Tuning a minibinder against an XRE family regulator

The target was a transcriptional regulator of the XRE family from Bacilli, and the sequence used may cover only one domain of it. The starting design was a helical minibinder of 73 residues.

Target: MTKNMNLREFVAKQIRHLRLKNGMTQEYLAEKADLGFNYIYRLENKQLNVKIETIEKIMQALEVDVNTFFNIENQNKGKEFVQLIEDIENLSKEKREPTIKALRILLKQIK

Starting design: ESRARRIMRAMLQFPPDEDNPELERLRAEFLAEMARIRAASGGGSSSSSAEEIRAAYEAMERDRAEIRRLRSQ

Folding the sequences together gives this model.
Amino acid sequence: MTKNMNLREFVAKQIRHLRLKNGMTQEYLAEKADLGFNYIYRLENKQLNVKIETIEKIMQALEVDVNTFFNIENQNKGKEFVQLIEDIENLSKEKREPTIKALRILLKQIK
Amino acid sequence: ESRARRIMRAMLQFPPDEDNPELERLRAEFLAEMARIRAASGGGSSSSSAEEIRAAYEAMERDRAEIRRLRSQ
């Protein structure tokens, strides 16, 4: 992803990312969001001016809220940091706490 | 709604990461229908509607492959 994406680029890439994560093709998402044929295709190729109302319909079809869609909590964090958090969250419950503890010890050694 | 488009809508009912004989039959049916449309136009030009349908089908197949790839280990 580019470092300074404009809003159109961000929206297009985020829709693609989230729909693929949810196992949705462009036409499936368009149908679920009650949008026209090829709408998501044209949106992802930046061929449309998209109303905020339409973005809300897409978010509803993707079953995500504004915070998730716009990565609000991760806005000031790097890709590697976000990936690390996801890796930790995907650990089994038994391994999560010991892993976090070990990482904190490591960080204290680096300071 | 064209027959090609109805076939493609039927394909939407199948999960993208599933190998299904009915999905394979629908693919073959879609490609045959697009071939009939091309033959009916003399093999030269295709309508704007036919081009849109083919583009959507190709995008759907790319998405299905990508989803399958992302979900494989």
């Amino acid at each position: 992803m580019t470092k300074n994406m404009n809003l159109r680029e961000f929206v297009a890439k985020q829709i693609r990312h989230l729909r693929l994560k949810n196992g949705m093709t462009q036409e499936y998402l368009a149908e679920k969001a009650d949008l026209g044929f090829n709408y998501i295709y044209r949106l992802e190729n930046k061929q449309l001016n998209v109303k905020i109302e339409t973005i809300e319909k897409i978010m509803q079809a993707l079953e995500v809220d504004v915070n998730t869609f716009f990565n609000i909590e991760n806005q000031n964090k790097g890709k590697e940091f976000v990936q690390l958090i996801e890796d930790i969250e995907n650990l089994s419950k038994e391994k999560r706490e010991p892993t976090i503890k070990a990482l904190r010890i490591l960080l204290k050694q680096i300071k | 709604e064209s027959r090609a488009r109805r076939i493609m809508r039927a394909m939407l009912q199948f999960p993208p990461d599933e190998d299904n004989p009915e999905l394979e039959r629908l693919r073959a049916e879609f490609l045959a229908e697009m071939a009939r449309i091309r033959a009916a136009s003399g093999g030269g030009s295709s309508s704007s509607s036919a081009e849109e349908i083919r583009a959507a089908y190709e995008a759907m197949e790319r998405d299905r492959a990508e989803i399958r790839r992302l979900r494989s280990q």

Nothing was measured in a lab: both the structures and the verdict on each change came from computational prediction.

The design lay against the target with its first and third helices. From helix 1, R5 and M8 packed on the target's loop residue F37, R9 formed a salt bridge with target E31, and L12 rested on target E27 and Y28. From helix 3, I53 and A56 also met F37, M60 lay on target T25, E66 on target L20, and I67 across target L20, G23 and M24. Binder D63 paired with the target's R16 and R19, packed on L20 and T25, and hydrogen-bonded to the backbone of Q26.

Each round made substitutions in the working design, meaning the best one so far, and was compared with it.

1. E52D and I53A, both in helix 3, were predicted to weaken binding. Binder E52 had only grazed target F37 and N38, and the shorter aspartate packed on F37, while alanine at 53 gave up most of the isoleucine's contact with that ring. Elsewhere, binder L12 reached target E31, and binder D63 lost its salt bridge to target R16. These mixed shifts did not point to a single cause, and the starting design stayed in place.

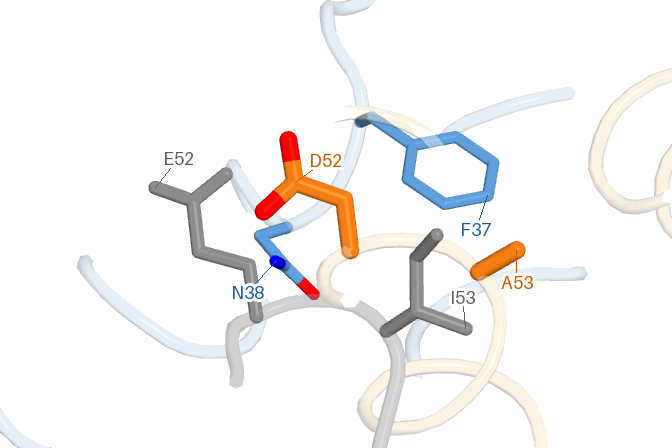
E52D and I53A beside target F37 and N38, with old side chains in gray, new ones in orange and target residues in blue. Throughout, dashed lines are the polar contacts of just the one model drawn; the text counts only contacts that most of the models share.

2. With I53E and D63E, the design was expected to be a much weaker binder. The model could not place it on the target with confidence, so there were no new contacts to read. Glutamate keeps the charge of aspartate but is one carbon longer, which may have spoiled the fit of binder 63 among target R16, R19 and the Q26 backbone. Since binder 53 changed too, that remained an inference. Neither substitution was kept.

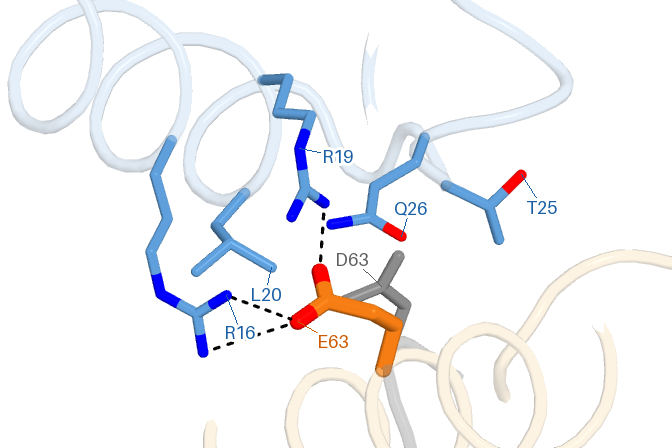
D63E with target R16, R19, L20, T25 and Q26.

3. The pair L12I and A55R was expected to enhance affinity. In helix 1, isoleucine kept the leucine's packing on target E27 and Y28 and extended it to E31, while neighboring binder Q13 gained a hydrogen bond to E31. In helix 3, A55 had made no steady contact, but arginine was long enough to lie against target Y41, and aromatic rings are common partners for it. Either substitution could have helped, and both entered the working design.

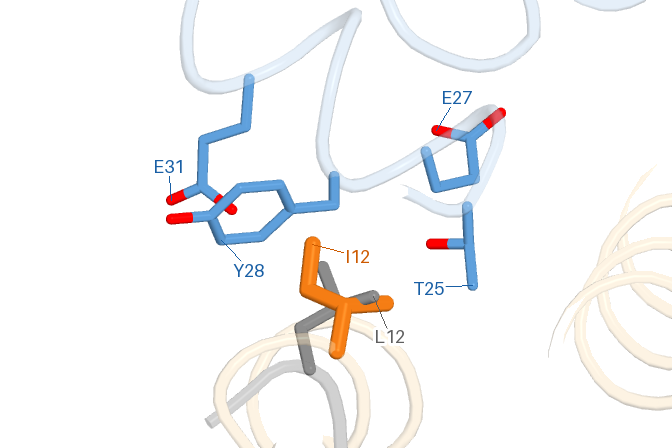
L12I with target T25, E27, Y28 and E31.

4. D63I together with I67M was predicted to weaken binding sharply, and no reliable bound arrangement emerged. Isoleucine at binder 63 could neither pair with the target's arginines nor accept a hydrogen bond from the Q26 backbone. Methionine at 67 put a more flexible chain where a branched one had covered target L20, G23 and M24. The lost polar contacts seemed the likelier cause, though the two were not separated, and both were dropped.

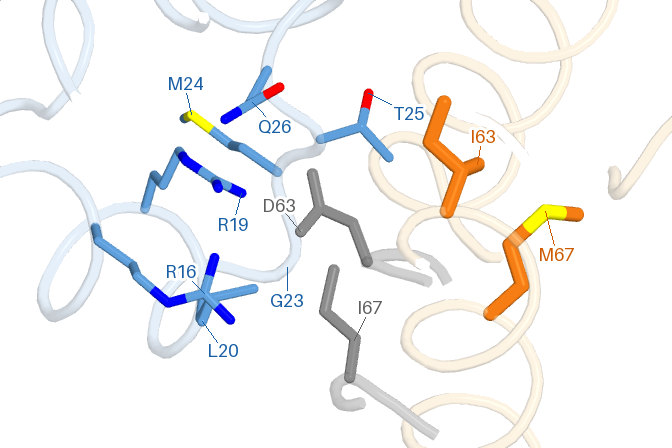
D63I and I67M, overlaid on the earlier design's pose, with target R16, R19, L20, G23, M24, T25 and Q26.

5. Next came D63G and E66F, which were expected to reduce affinity greatly. Glycine removed the side chain at binder 63 altogether, and it also tends to destabilize helices. Binder E66 had been only brushing target L20, so a phenylalanine there might have offered more nonpolar surface, but the predicted complex was too uncertain to show whether it did. The working design was unchanged.

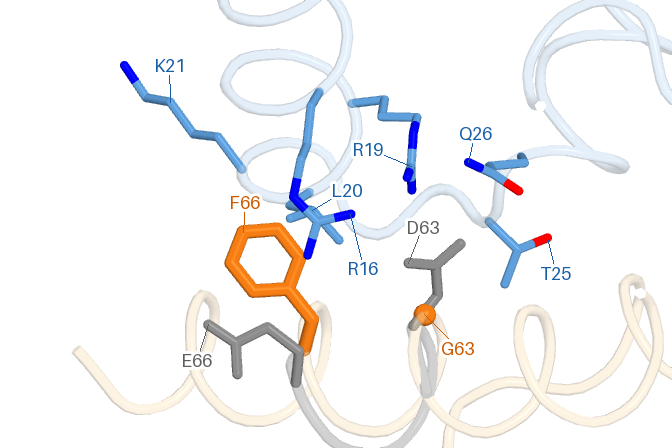
D63G and E66F, overlaid on the earlier design's pose, with target R16, R19, L20, K21, T25 and Q26.

6. The variant carrying I12A and I67T was expected to be a far weaker binder, and it had no dependable placement on the target. Alanine offered little to cover target E27, Y28 and E31, and threonine brought a smaller, more polar side chain to the patch around target L20. Thinning the packing from both helices at once was a plausible explanation. Both isoleucines stayed.

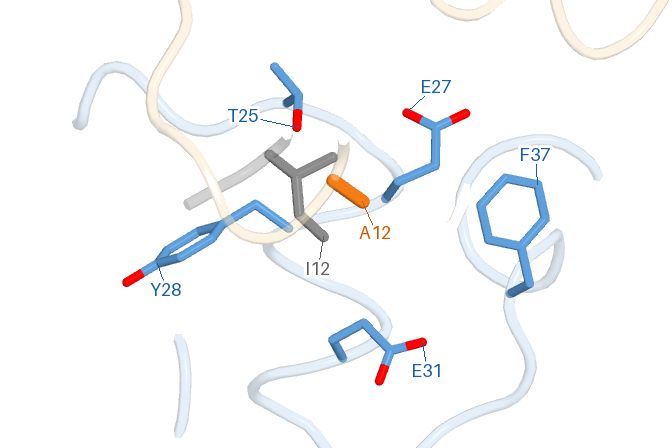
I12A with target T25, E27, Y28, E31 and F37.

7. M8F and Q13P were predicted to strengthen binding. Binder M8 had packed on target F37 alone, whereas phenylalanine reached both F37 and E27, its broad ring probably suiting the aromatic neighbor. Proline at binder 13, in the loop after helix 1, gave up the hydrogen bond to target E31 and barely met Y28. It may have stiffened the loop, but its share of the gain was unknown. Both were carried forward.

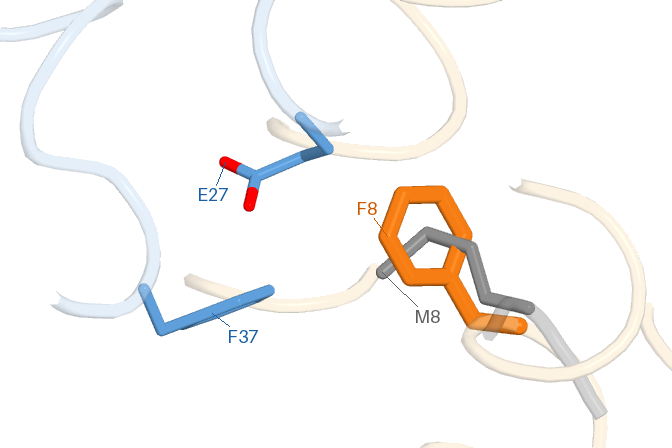
M8F with target E27 and F37, with the old binder overlaid on the new pose.

8. Combining D63E with L70F was expected to reduce affinity severely, and the model found no convincing way to seat the variant. Binder L70, farther along helix 3, had only skimmed target L20, and the effect of a ring there could not be read. D63E had now fared badly with two different partners, which suggested that a negative charge at 63 also needed the right reach. The pair was discarded.

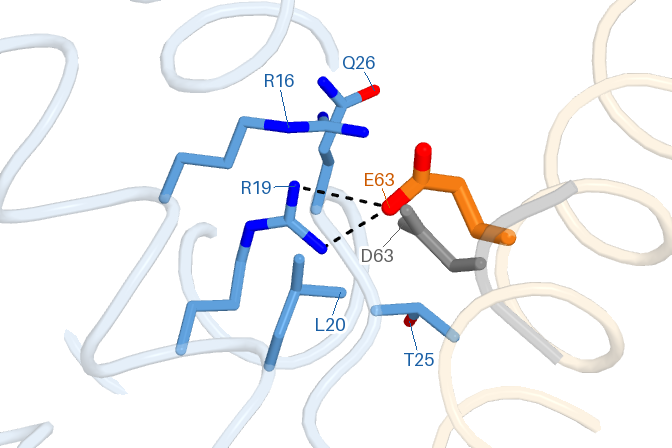
D63E with target R16, R19, L20, T25 and Q26.

9. E52F with A56N gave a design that was expected to be a weaker binder. Phenylalanine at binder 52 packed on target N38, which the glutamate had hardly touched, and asparagine at 56 still packed on target F37. Binder R9 formed a salt bridge with target E31, and binder A59 met target Y41. The added contacts did not explain the decline, although a polar amide may suit F37 less well than alanine's methyl group. Neither substitution was adopted.

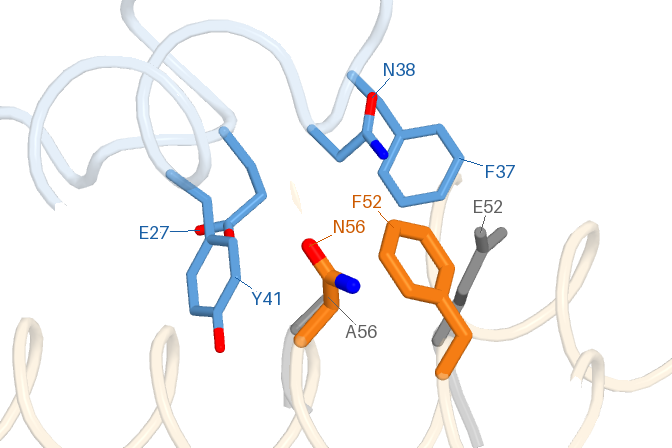
E52F and A56N with target E27, F37, N38 and Y41.

10. I53W and D63N were predicted to weaken binding by a wide margin, leaving no trustworthy model of the complex. Asparagine is close to aspartate in shape and can still form hydrogen bonds, but it has no charge to pair with target R16 and R19. That hinted that the charge at binder 63 mattered, though the bulky tryptophan might also have crowded target F37. The working design stood.

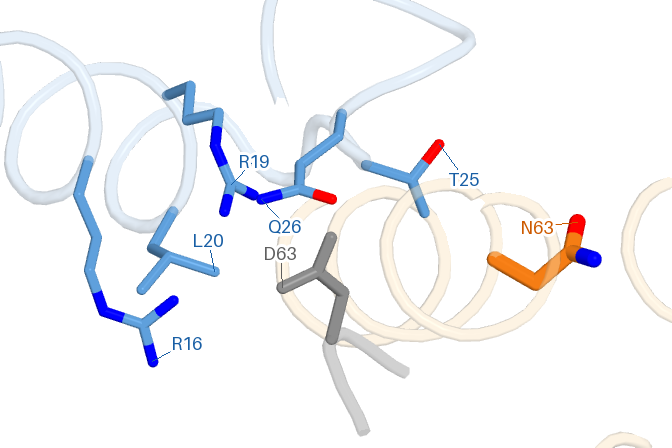
D63N, overlaid on the earlier design's pose, with target R16, R19, L20, T25 and Q26.

11. I12A, this time with I67V, was expected to reduce affinity heavily. Again the binder's position was uncertain. Valine at 67 stayed nonpolar and branched, losing just one carbon against target L20, G23 and M24. Getting such a result with so mild a partner cast suspicion on the alanine at binder 12, which removed most of the side chain lying on target E27 and Y28. Both were set aside.

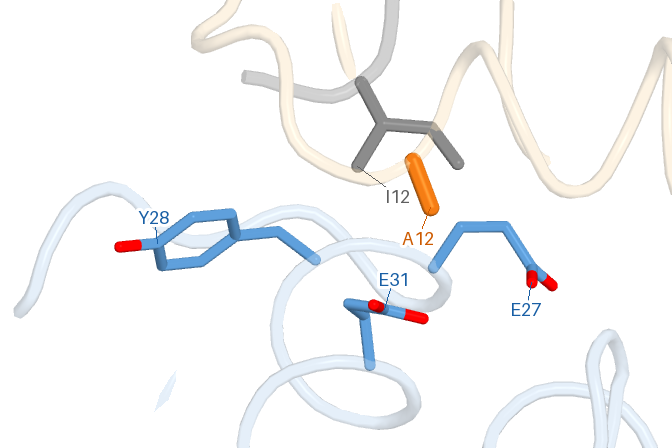
I12A with target E27, Y28 and E31.

12. Two charge reversals, R9E and D63K, were predicted to weaken binding drastically, and no credible complex was obtained. Lysine at binder 63 would bring a positive charge toward target R16 and R19. Glutamate at binder 9 would bring a negative one near target E31, which the arginine had been touching only lightly. Repulsion was plausible at either site, and neither reversal was retained.

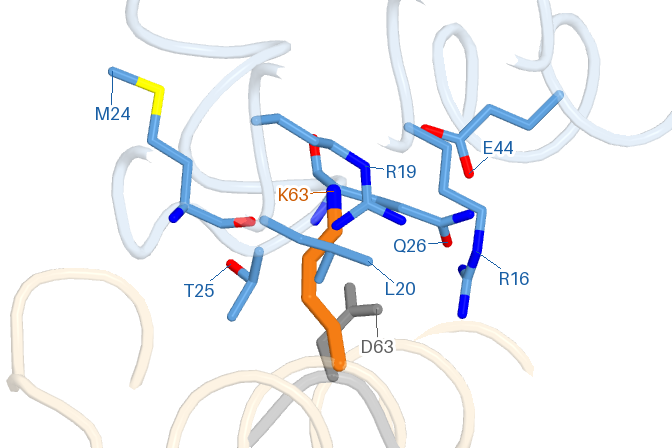
D63K, overlaid on the earlier design's pose, with target R16, R19, L20, M24, T25, Q26 and E44.

13. After I12V and I67H, the design was expected to be a much weaker binder, with no well-defined place on the target. Valine trimmed the side chain resting on target E27 and Y28, while histidine put a polar ring where isoleucine had fitted against target L20, G23 and M24. As in rounds 6 and 11, binder positions 12 and 67 changed together, so the blame could not be divided. The isoleucines remained.

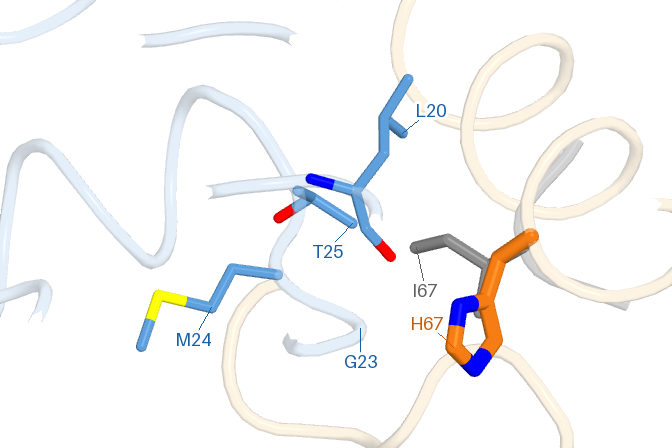
I67H with target L20, G23, M24 and T25.

14. I53E and R64T, both in helix 3, were expected to enhance affinity. Glutamate at binder 53 barely reached target F37, where isoleucine had packed, and neither residue at binder 64 made steady contact. Binder L70 did settle onto target L20, so a small adjustment of the helix may have contributed, but the substituted residues' own contacts did not explain the gain. Both joined the working design. Tolerance of I53E here also pointed to D63E as the likelier problem in round 2.

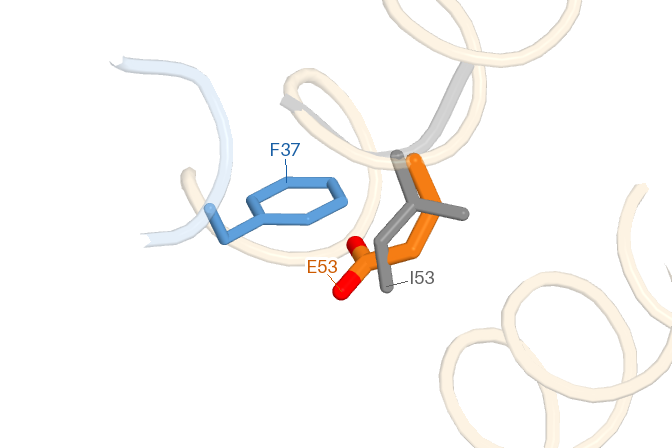
I53E beside target F37.

15. F8N with P16Y was predicted to weaken binding substantially, and the model lost confidence in where the binder sat. Asparagine replaced the ring spanning target E27 and F37 with a small polar group. In the binder's loop, P16 had packed on target T25, and tyrosine would be much larger while restraining the backbone less. Either change could have undone the fit, and both were left behind.

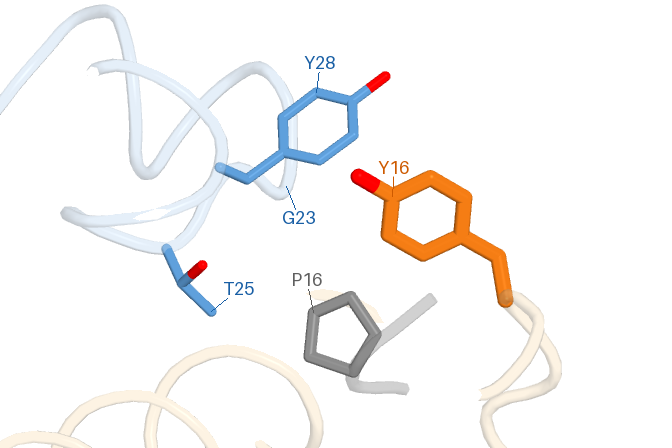
P16Y, overlaid on the earlier design's pose, with target G23, T25 and Y28.

16. R55F and A59S were expected to reduce affinity greatly. Phenylalanine at binder 55 packed on target Y41, as arginine had, and serine at 59 turned a glancing contact with target Q26 into a hydrogen bond. Binder D63, however, lost its packing on target L20. The helix may have shifted, or Y41 may prefer a positively charged partner, but the contacts did little to explain so large a drop. Neither substitution was kept.

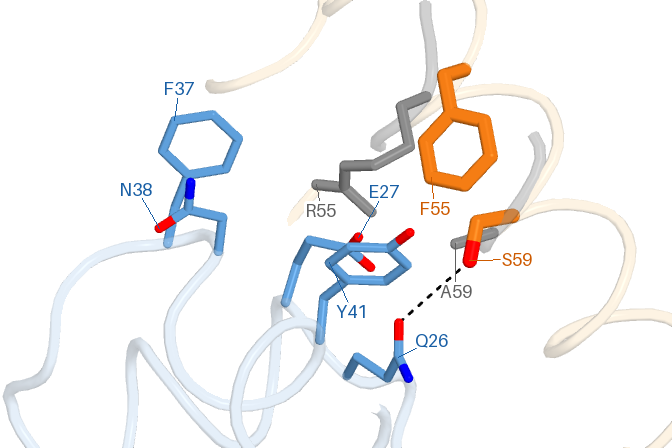
R55F and A59S with target Q26, E27, F37, N38 and Y41.

The best design overall was the one from round 14, carrying M8F, L12I, Q13P, I53E, A55R and R64T. It was expected to be a far stronger binder than the start, and its interface was predicted with confidence.

Final design: ESRARRIFRAMIPFPPDEDNPELERLRAEFLAEMARIRAASGGGSSSSSAEEERRAYEAMERDTAEIRRLRSQ

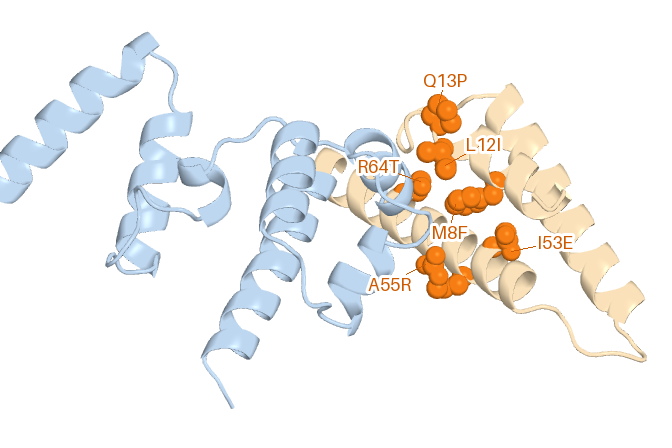
The whole final complex, with the target in pale blue, the binder in pale orange and the side chains that differ from the start as orange spheres.

For this target, the predictions favored an aspartate at binder 63, which in the final design paired with target R19, hydrogen-bonded to the Q26 backbone and packed on L20 and T25. Every variant that replaced it fared far worse, although each carried a second substitution. Nearby, they favored isoleucine at binder 67 over target L20, G23 and M24, with binder E66 and L70 also covering L20.

From helix 1, the preferred combination was an aromatic ring at binder 8 against target E27 and F37, and a full-sized aliphatic residue at 12 against target E27, Y28 and E31. Binder R5 and a small A56 flanked target F37, binder P16 rested on target T25, and arginine at 55 reached target Y41. Binder 53 did not need to stay nonpolar.

The predictions argued against changing the length or charge of binder 63, shrinking 12 while altering 67, or making 8 small and polar while disturbing the loop at 16. They also gave no reason to chase new contacts for their own sake, since variants that added them around binder 52 to 59 were still expected to bind more weakly.